# Mutations at the interface of a minibinder and a 2Fe-2S ferredoxin

The target is a 2Fe-2S ferredoxin from cyanobacteria (Cyanophyceae), a small protein that carries electrons on an iron-sulfur cluster.

Target sequence: MFVCCQKLLLYMSKTYTVEINHQGTTYTLQVPEDETILNAASATGLDLPTSCGAGVCTTCAALVTEGTVEQADGMGVSPDLQKQGYALLCVAKPLSDLKIETEKEDIVYQAQFGKG

The site spans a loop running from Cys52 to Thr58, a mostly loop segment from Ala72 to Pro79, and a helix bearing Glu105, Asp106, Tyr109 and Gln112, with Phe113 just beyond it. The binder is an 88-residue minibinder that faces this site mainly with its third and fourth helices.

Starting binder sequence: SLHEIKLLERMLKKMDLDPEVEEKFRNEFRELYENLLLAPSMENFRDLADFFVRLYAHMREKYKNDPEKFEEFKEEMKELMQEVFFNQ

Predicted starting complex, target first:
Amino acid sequence: MFVCCQKLLLYMSKTYTVEINHQGTTYTLQVPEDETILNAASATGLDLPTSCGAGVCTTCAALVTEGTVEQADGMGVSPDLQKQGYALLCVAKPLSDLKIETEKEDIVYQAQFGKG
Amino acid sequence: SLHEIKLLERMLKKMDLDPEVEEKFRNEFRELYENLLLAPSMENFRDLADFFVRLYAHMREKYKNDPEKFEEFKEEMKELMQEVFFNQ
């Protein structure tokens, strides 16, 4: 009975360790699999760039250097750039432990409209 | 640019909008998209992205009780954004 209850609790809330490099400082968060990285950071007092909160703009763009995210609603970053690790933190949820570098809006803009 | 404008028009027709609202969205998109093409800049890119934010918010409220319709809208907006932002 105790083992069954412990397994149920683990299935209800799986978390990942997310390391965020923001403006030269490294922050470590525990992020549930069903929560966005932006919301988890905000809950700890880490104010990351954001605007729309819906994956439509690029203000929250970051680079995932290790691990993978789910960002089906990430409309503001091209499939090619998502394949390279770029993510919109306002809709991205962790699929693994992650390492992230924030503030990639200018790079994403240049890659999608300029000469990257 | 005519292709992307026609894609928007096709999408808006499916949204069953008041004709005045539909025309307003169409005209706003045309102006912002043409500005971005004529004068590429981060500011003009953000202005066009803000248009999609406003359209998204409008349709989220319109379809708040119809999640299937809202998902259809999101897929169509995603395709349009791919044409507008990524196939330059």

All structures and binding outcomes here are computed predictions rather than measurements. Each variant is made from, and compared with, the best design so far, which we call the template.

## F52I

Can F52I be regarded as beneficial for engagement of the target?

Result: No, it is predicted to be detrimental. The binder's Phe52, in helix 3, only grazes target Val56, yet with isoleucine the binder has no reliable placement on the target. So light a contact hardly explains the loss, though the ring may help support the binder's own fold.

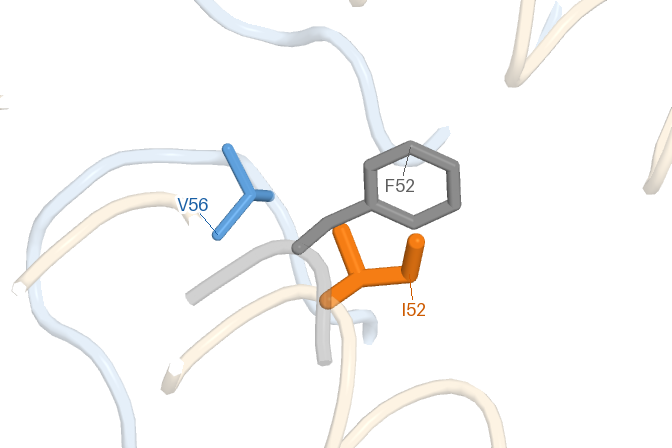
F52I beside target Val56, with the old side chain in gray, the new one in orange and the target in blue. In every panel, a dashed line is a polar contact in that particular model; the description keeps to bonds found in a majority of the models.

## R46N

We need a binder at least as good as the template. Does R46N clear that bar?

Result: No, it is predicted to fall short. Arg46, in binder helix 3, forms a salt bridge with target Glu105, whereas the asparagine variant yields no dependable complex. Asparagine is probably too short to reach that partner.

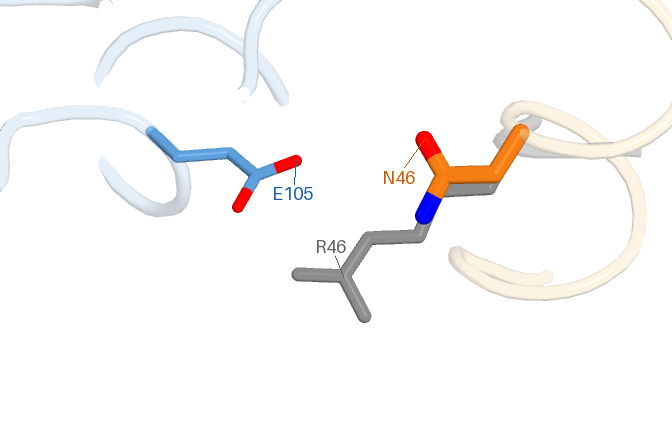
R46N shown with target Glu105.

## R60E

What does R60E do to the binder's affinity for the target?

Result: Nothing meaningful; predicted affinity holds steady. Neither arginine nor glutamate at this position in binder helix 3 keeps a contact with the target, which may be why reversing the charge matters so little. The template stays as it is.

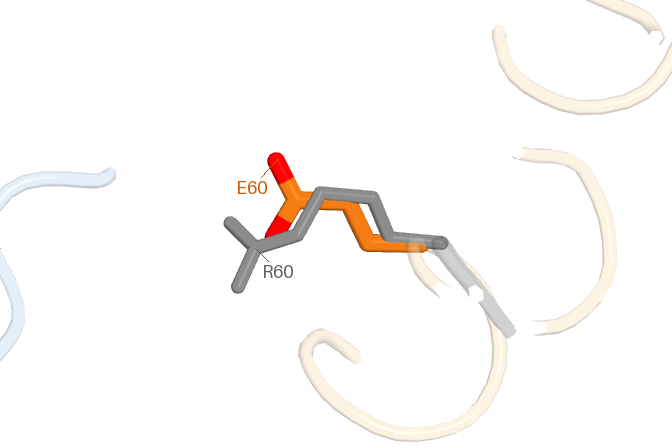
R60E, with no target residue near enough to be drawn.

## F86I

Does F86I help the binder engage the target?

Result: No, it is predicted to hinder binding. Phe86, in the loop after binder helix 4, rests against target Val77, Ser78, Pro79 and Gln112. With isoleucine, the binding arrangement becomes uncertain. A smaller, branched side chain probably cannot cover the surface that the flat ring does.

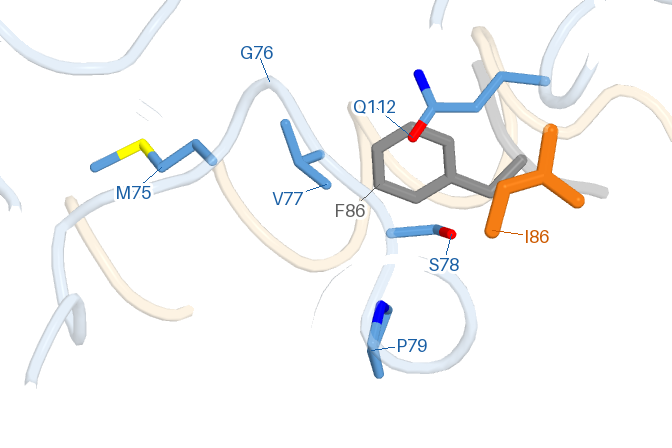
F86I among target residues Met75 to Pro79 and Gln112.

## F86L

Is the F86L variant at least as good as the template?

Result: No, its computed binding is weaker. The packing of binder Phe86 against target Val77 to Pro79 and Gln112 again gives way to an ill-defined complex. Leucine and isoleucine are both hydrophobic but branch differently, so their shared result suggests that this patch favors the size and shape of the ring.

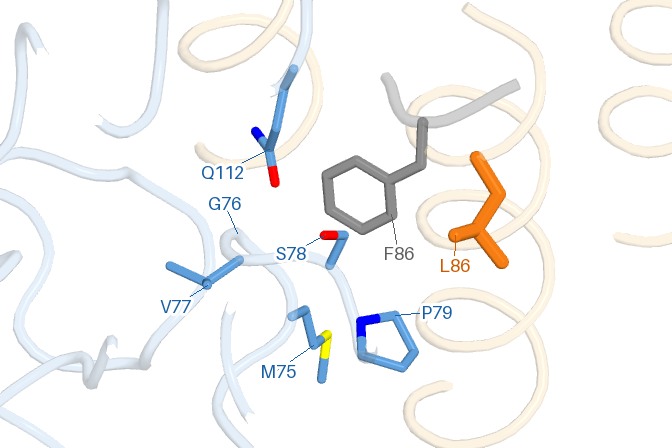
F86L among target residues Met75 to Pro79 and Gln112.

## A49E

What does A49E do to affinity?

Result: It raises the predicted affinity. Ala49, in binder helix 3, only brushes target Val56 and Cys57. Glutamate reaches farther, lying against Cys57 and hydrogen bonding to both the backbone and the side chain of target Thr58. Elsewhere, binder Tyr56 gains contact with target Met75, while binder Met42 and Phe45 lose their packing with target Asp106 and Thr58, respectively.

A carboxylate is a good acceptor for backbone amides and hydroxyl groups, and that fit seems to outweigh the like charge of nearby target Glu105. A49E joins the template.

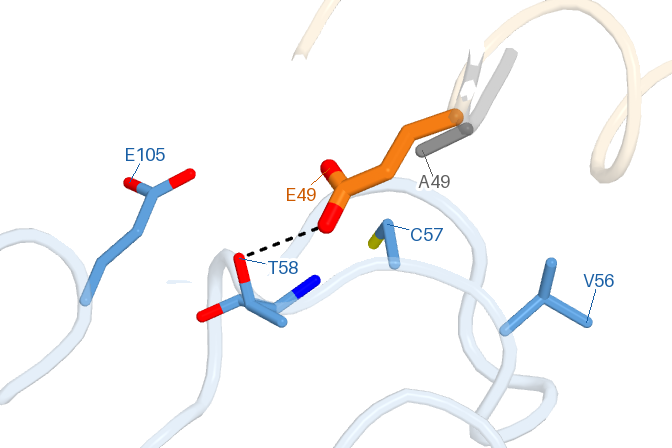
A49E with target Val56, Cys57, Thr58 and Glu105.

## F45W

Can F45W be counted as beneficial?

Result: No, it is predicted to be inconsequential. Phe45, in binder helix 3, sits against the aromatic target residues Tyr109 and Phe113, and tryptophan does the same, while binder Met42 loses contact with target Glu105. The larger ring finds no new partner, and the template keeps phenylalanine.

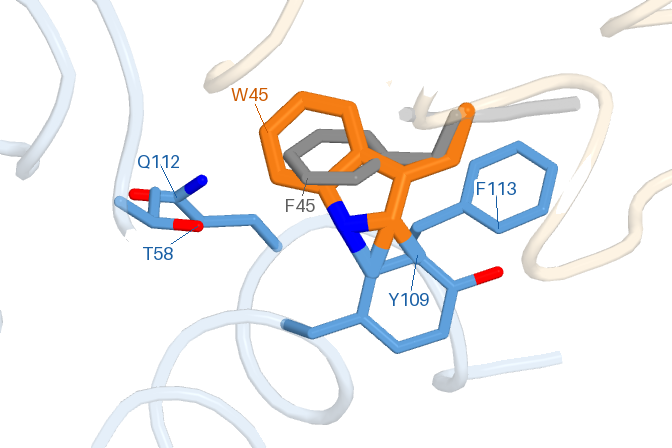
F45W with target Thr58, Tyr109, Gln112 and Phe113.

## R60I/K74I

Does R60I/K74I meet the standard set by the template?

Result: No, it is expected to bind less well. Binder position 60 has no lasting target contact before or after. Lys74, in binder helix 4, pairs with target Asp73 and leans on Met75; isoleucine keeps the Met75 contact but cannot form the salt bridge. Binder Met77 also loses contact with target Val56. The missing charge pair is a likely cause, although K74I is not tested alone.

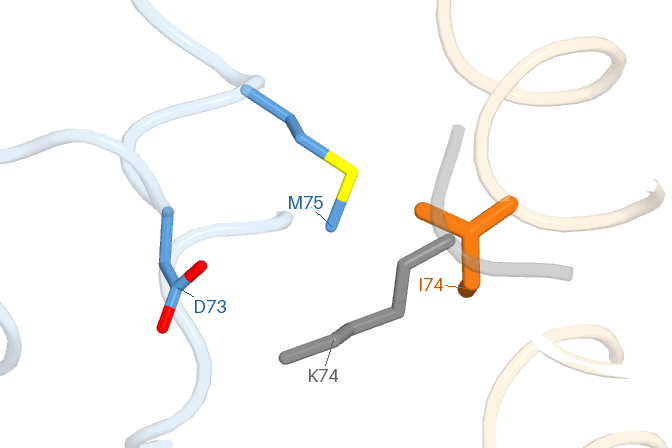
K74I beside target Asp73 and Met75.

## F45Y/V53P

How does F45Y/V53P affect affinity?

Result: It lowers the predicted affinity sharply. In the template, binder Phe45 meets target Tyr109 and Phe113, and binder Val53 meets target Cys52 and Val56. The variant cannot be placed with confidence. Proline lacks the backbone amide hydrogen that a helix relies on and may distort helix 3, but this pair alone cannot separate the two mutations.

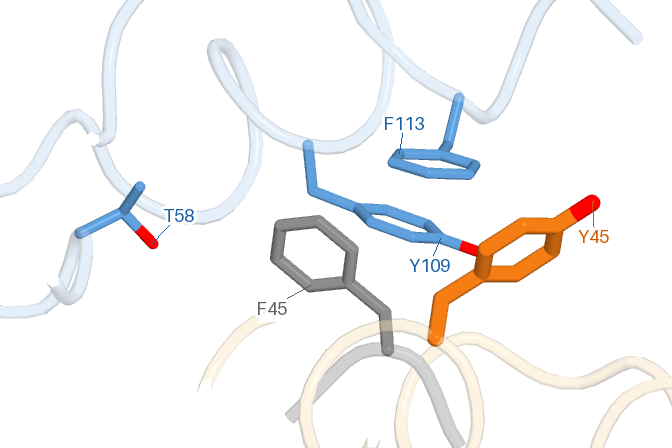
F45Y with target Thr58, Tyr109 and Phe113, the variant laid onto the template's pose.

## R60M

Is R60M a benefit to target engagement?

Result: No, it makes little difference to modelled binding. Methionine, like arginine, forms no persistent target contact from binder position 60. Positive, negative and nonpolar side chains all fare similarly here, and Arg60 stays.

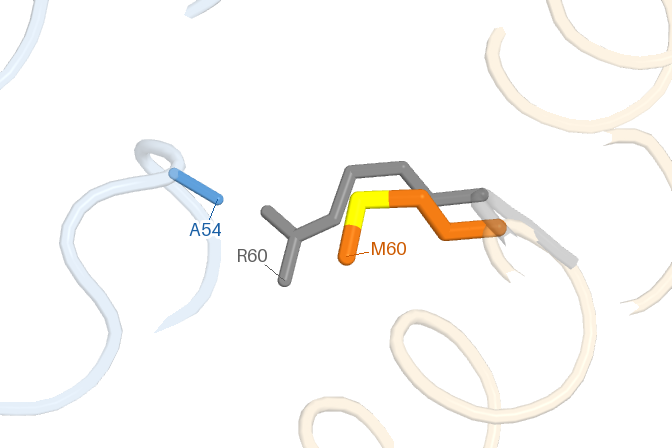
R60M shown with target Ala54.

## M81P/F86Y

Does M81P/F86Y at least match the template?

Result: No, it is predicted to fall far short. Met81, in binder helix 4, contacts target Val56 and Met75, while binder Phe86 lies along target Gly76, Val77, Ser78 and Gln112. The variant has no trustworthy binding geometry. Proline may disrupt the helix and remove hydrophobic packing, and tyrosine's hydroxyl may fit poorly against the loop; their separate effects are unknown.

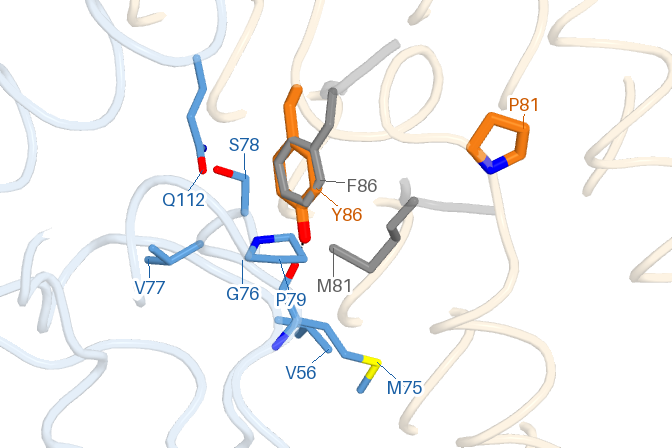
M81P/F86Y with target Val56, Met75 to Pro79 and Gln112.

## R46K/F85E

What happens to affinity with R46K/F85E?

Result: Computed affinity drops steeply. Binder Arg46 has its salt bridge to target Glu105, and Phe85, in binder helix 4, lightly touches target Gln112 and Phe113. After the mutations, no reliable complex emerges. Lysine keeps the charge with less reach, while glutamate puts a charge where a nonpolar ring was. Either or both could be responsible.

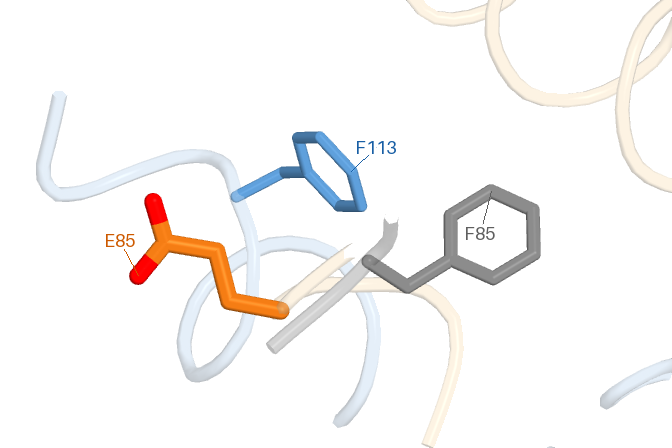
F85E beside target Phe113, the variant laid onto the template's pose.

## F52Q

Can we regard F52Q as beneficial for binding?

Result: No, the prediction is that it does harm. Binder Phe52 makes only glancing contact with target Val56, whereas glutamine hydrogen bonds to that residue's backbone, so the contacts do not explain the decline. Together with F52I, this suggests that the ring has a role beyond touching the target.

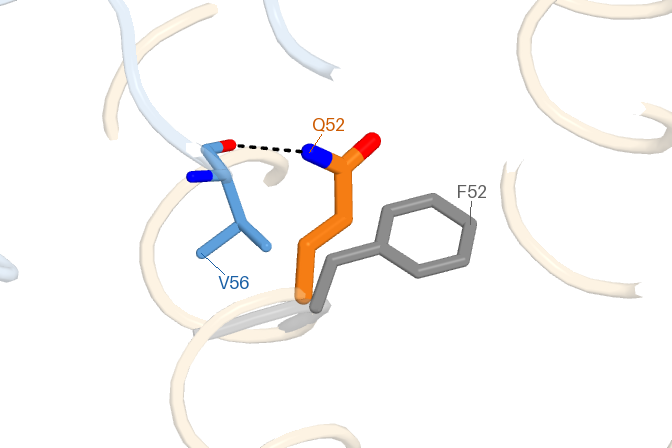
F52Q beside target Val56.

## F45Y

Does F45Y on its own clear the bar set by the template?

Result: Yes, and it is predicted to surpass it. Tyrosine at binder position 45 preserves the packing against target Tyr109 and Phe113 and adds a hydrogen bond to target Gln112. Binder Phe86 also regains contact with target Pro79. The hydroxyl appears to add a polar anchor without disturbing the aromatic fit, and F45Y is carried forward with A49E.

Since F45Y/V53P comes from the same template, we can now trace its large loss to the addition of proline.

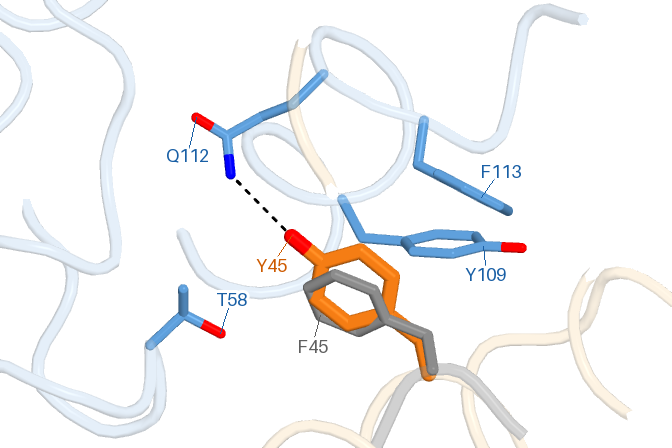
F45Y with target Thr58, Tyr109, Gln112 and Phe113.

## E49R

What does E49R do to the binder's affinity?

Result: It greatly lowers the modelled affinity. Arginine at binder position 49 keeps the contact with target Cys57 and a hydrogen bond to Thr58, and even turns the like-charge encounter with Glu105 into a salt bridge. However, binder Tyr45 loses its bond to target Gln112, and binder Phe86 slips off target Pro79.

The longer side chain may shift the interface, though the contacts do not fully account for so large a drop. Glu49 stays.

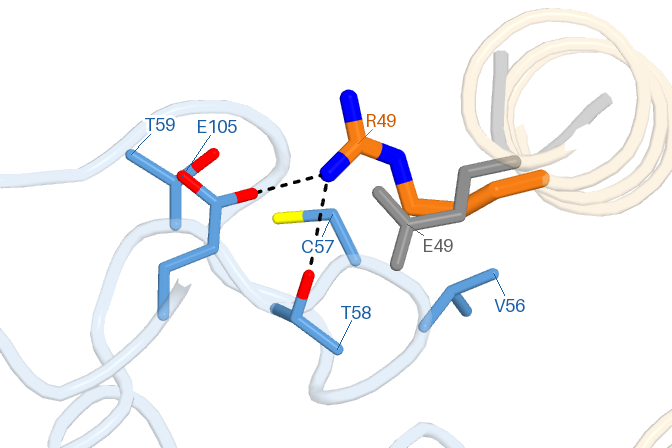
E49R with target Val56 to Thr59 and Glu105.

## E49M

Does E49M benefit engagement of the target?

Result: No, it is expected to be detrimental. Methionine removes the like charge near target Glu105, but it gives up binder Glu49's hydrogen bond to target Thr58 and merely skims Val56, Cys57 and Gly76. A well-fitted polar group seems to be worth more here than relief from repulsion.

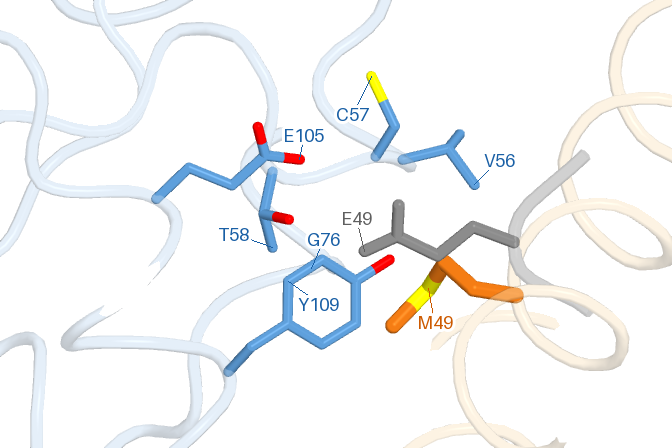
E49M with target Val56, Cys57, Thr58, Gly76, Glu105 and Tyr109.

## R46Q/A57F

Is R46Q/A57F at least the equal of the template?

Result: Yes, and its predicted binding is stronger. At binder position 46, glutamine replaces the salt bridge to target Glu105 with a hydrogen bond. It is one methylene longer than asparagine, which may let it reach where R46N could not. Ala57, in binder helix 3, has no stable target contact, while phenylalanine there just reaches target Cys52 and Ala54. Neither mutation is tested alone, so the gain belongs to the pair, and both are kept.

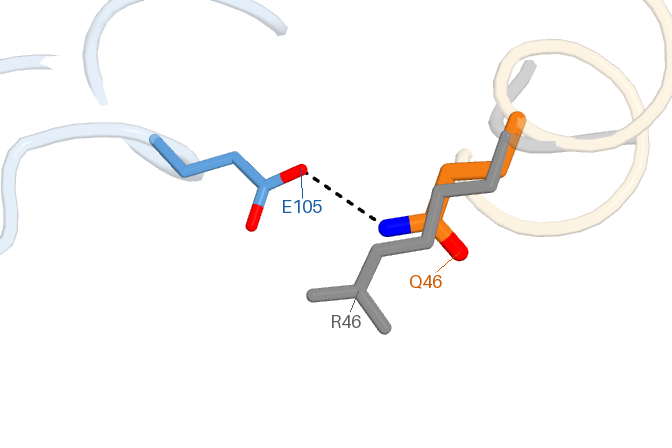
R46Q shown with target Glu105.

## A49E/F45Y/R46Q/A57F

The best design of the series carries A49E/F45Y/R46Q/A57F. It is predicted to bind far better than the starting design, and its interface is modelled with confidence.

Final binder sequence: SLHEIKLLERMLKKMDLDPEVEEKFRNEFRELYENLLLAPSMENYQDLEDFFVRLYFHMREKYKNDPEKFEEFKEEMKELMQEVFFNQ

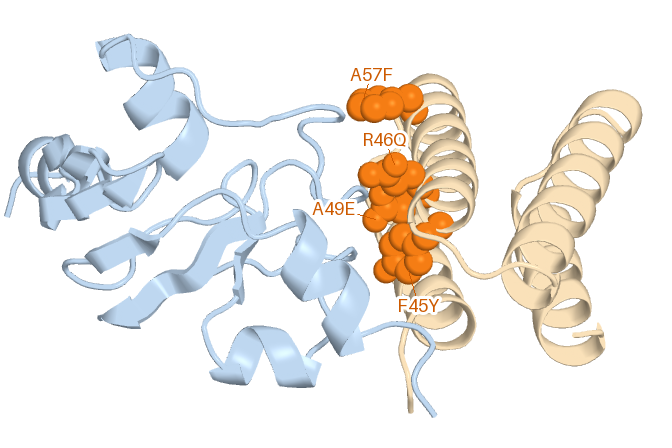
The final complex, with the target in pale blue, the binder in pale orange and the side chains that differ from the start as orange spheres.

## What does this target want from a binder?

Along binder helix 3, the predictions favor polar groups of suitable reach. Tyr45 combines aromatic packing against target Tyr109 and Phe113 with a hydrogen bond to Gln112. Glu49 bonds to target Thr58 and outperforms alanine, methionine and arginine. Position 46 appears to need a hydrogen bond donor long enough to meet target Glu105, as glutamine does in the design that also carries Phe57.

The predictions also favor keeping the nonpolar surface. Binder Val53, Tyr56, Met77 and Met81 cover the region around target Val56 and Met75, with binder Lys74 pairing with target Asp73 alongside. Binder Leu36 and Met42 meet target Phe113 and the neighboring helix. Phenylalanine is the best residue tried at binder positions 86 and 52, whereas position 60 tolerates varied chemistry.

They disfavor proline in the interface helices, aliphatic replacements for binder Phe86 and, less certainly, the loss of binder Lys74 or Phe85. As E49R and F52Q show, a new salt bridge or hydrogen bond does not by itself ensure better predicted binding.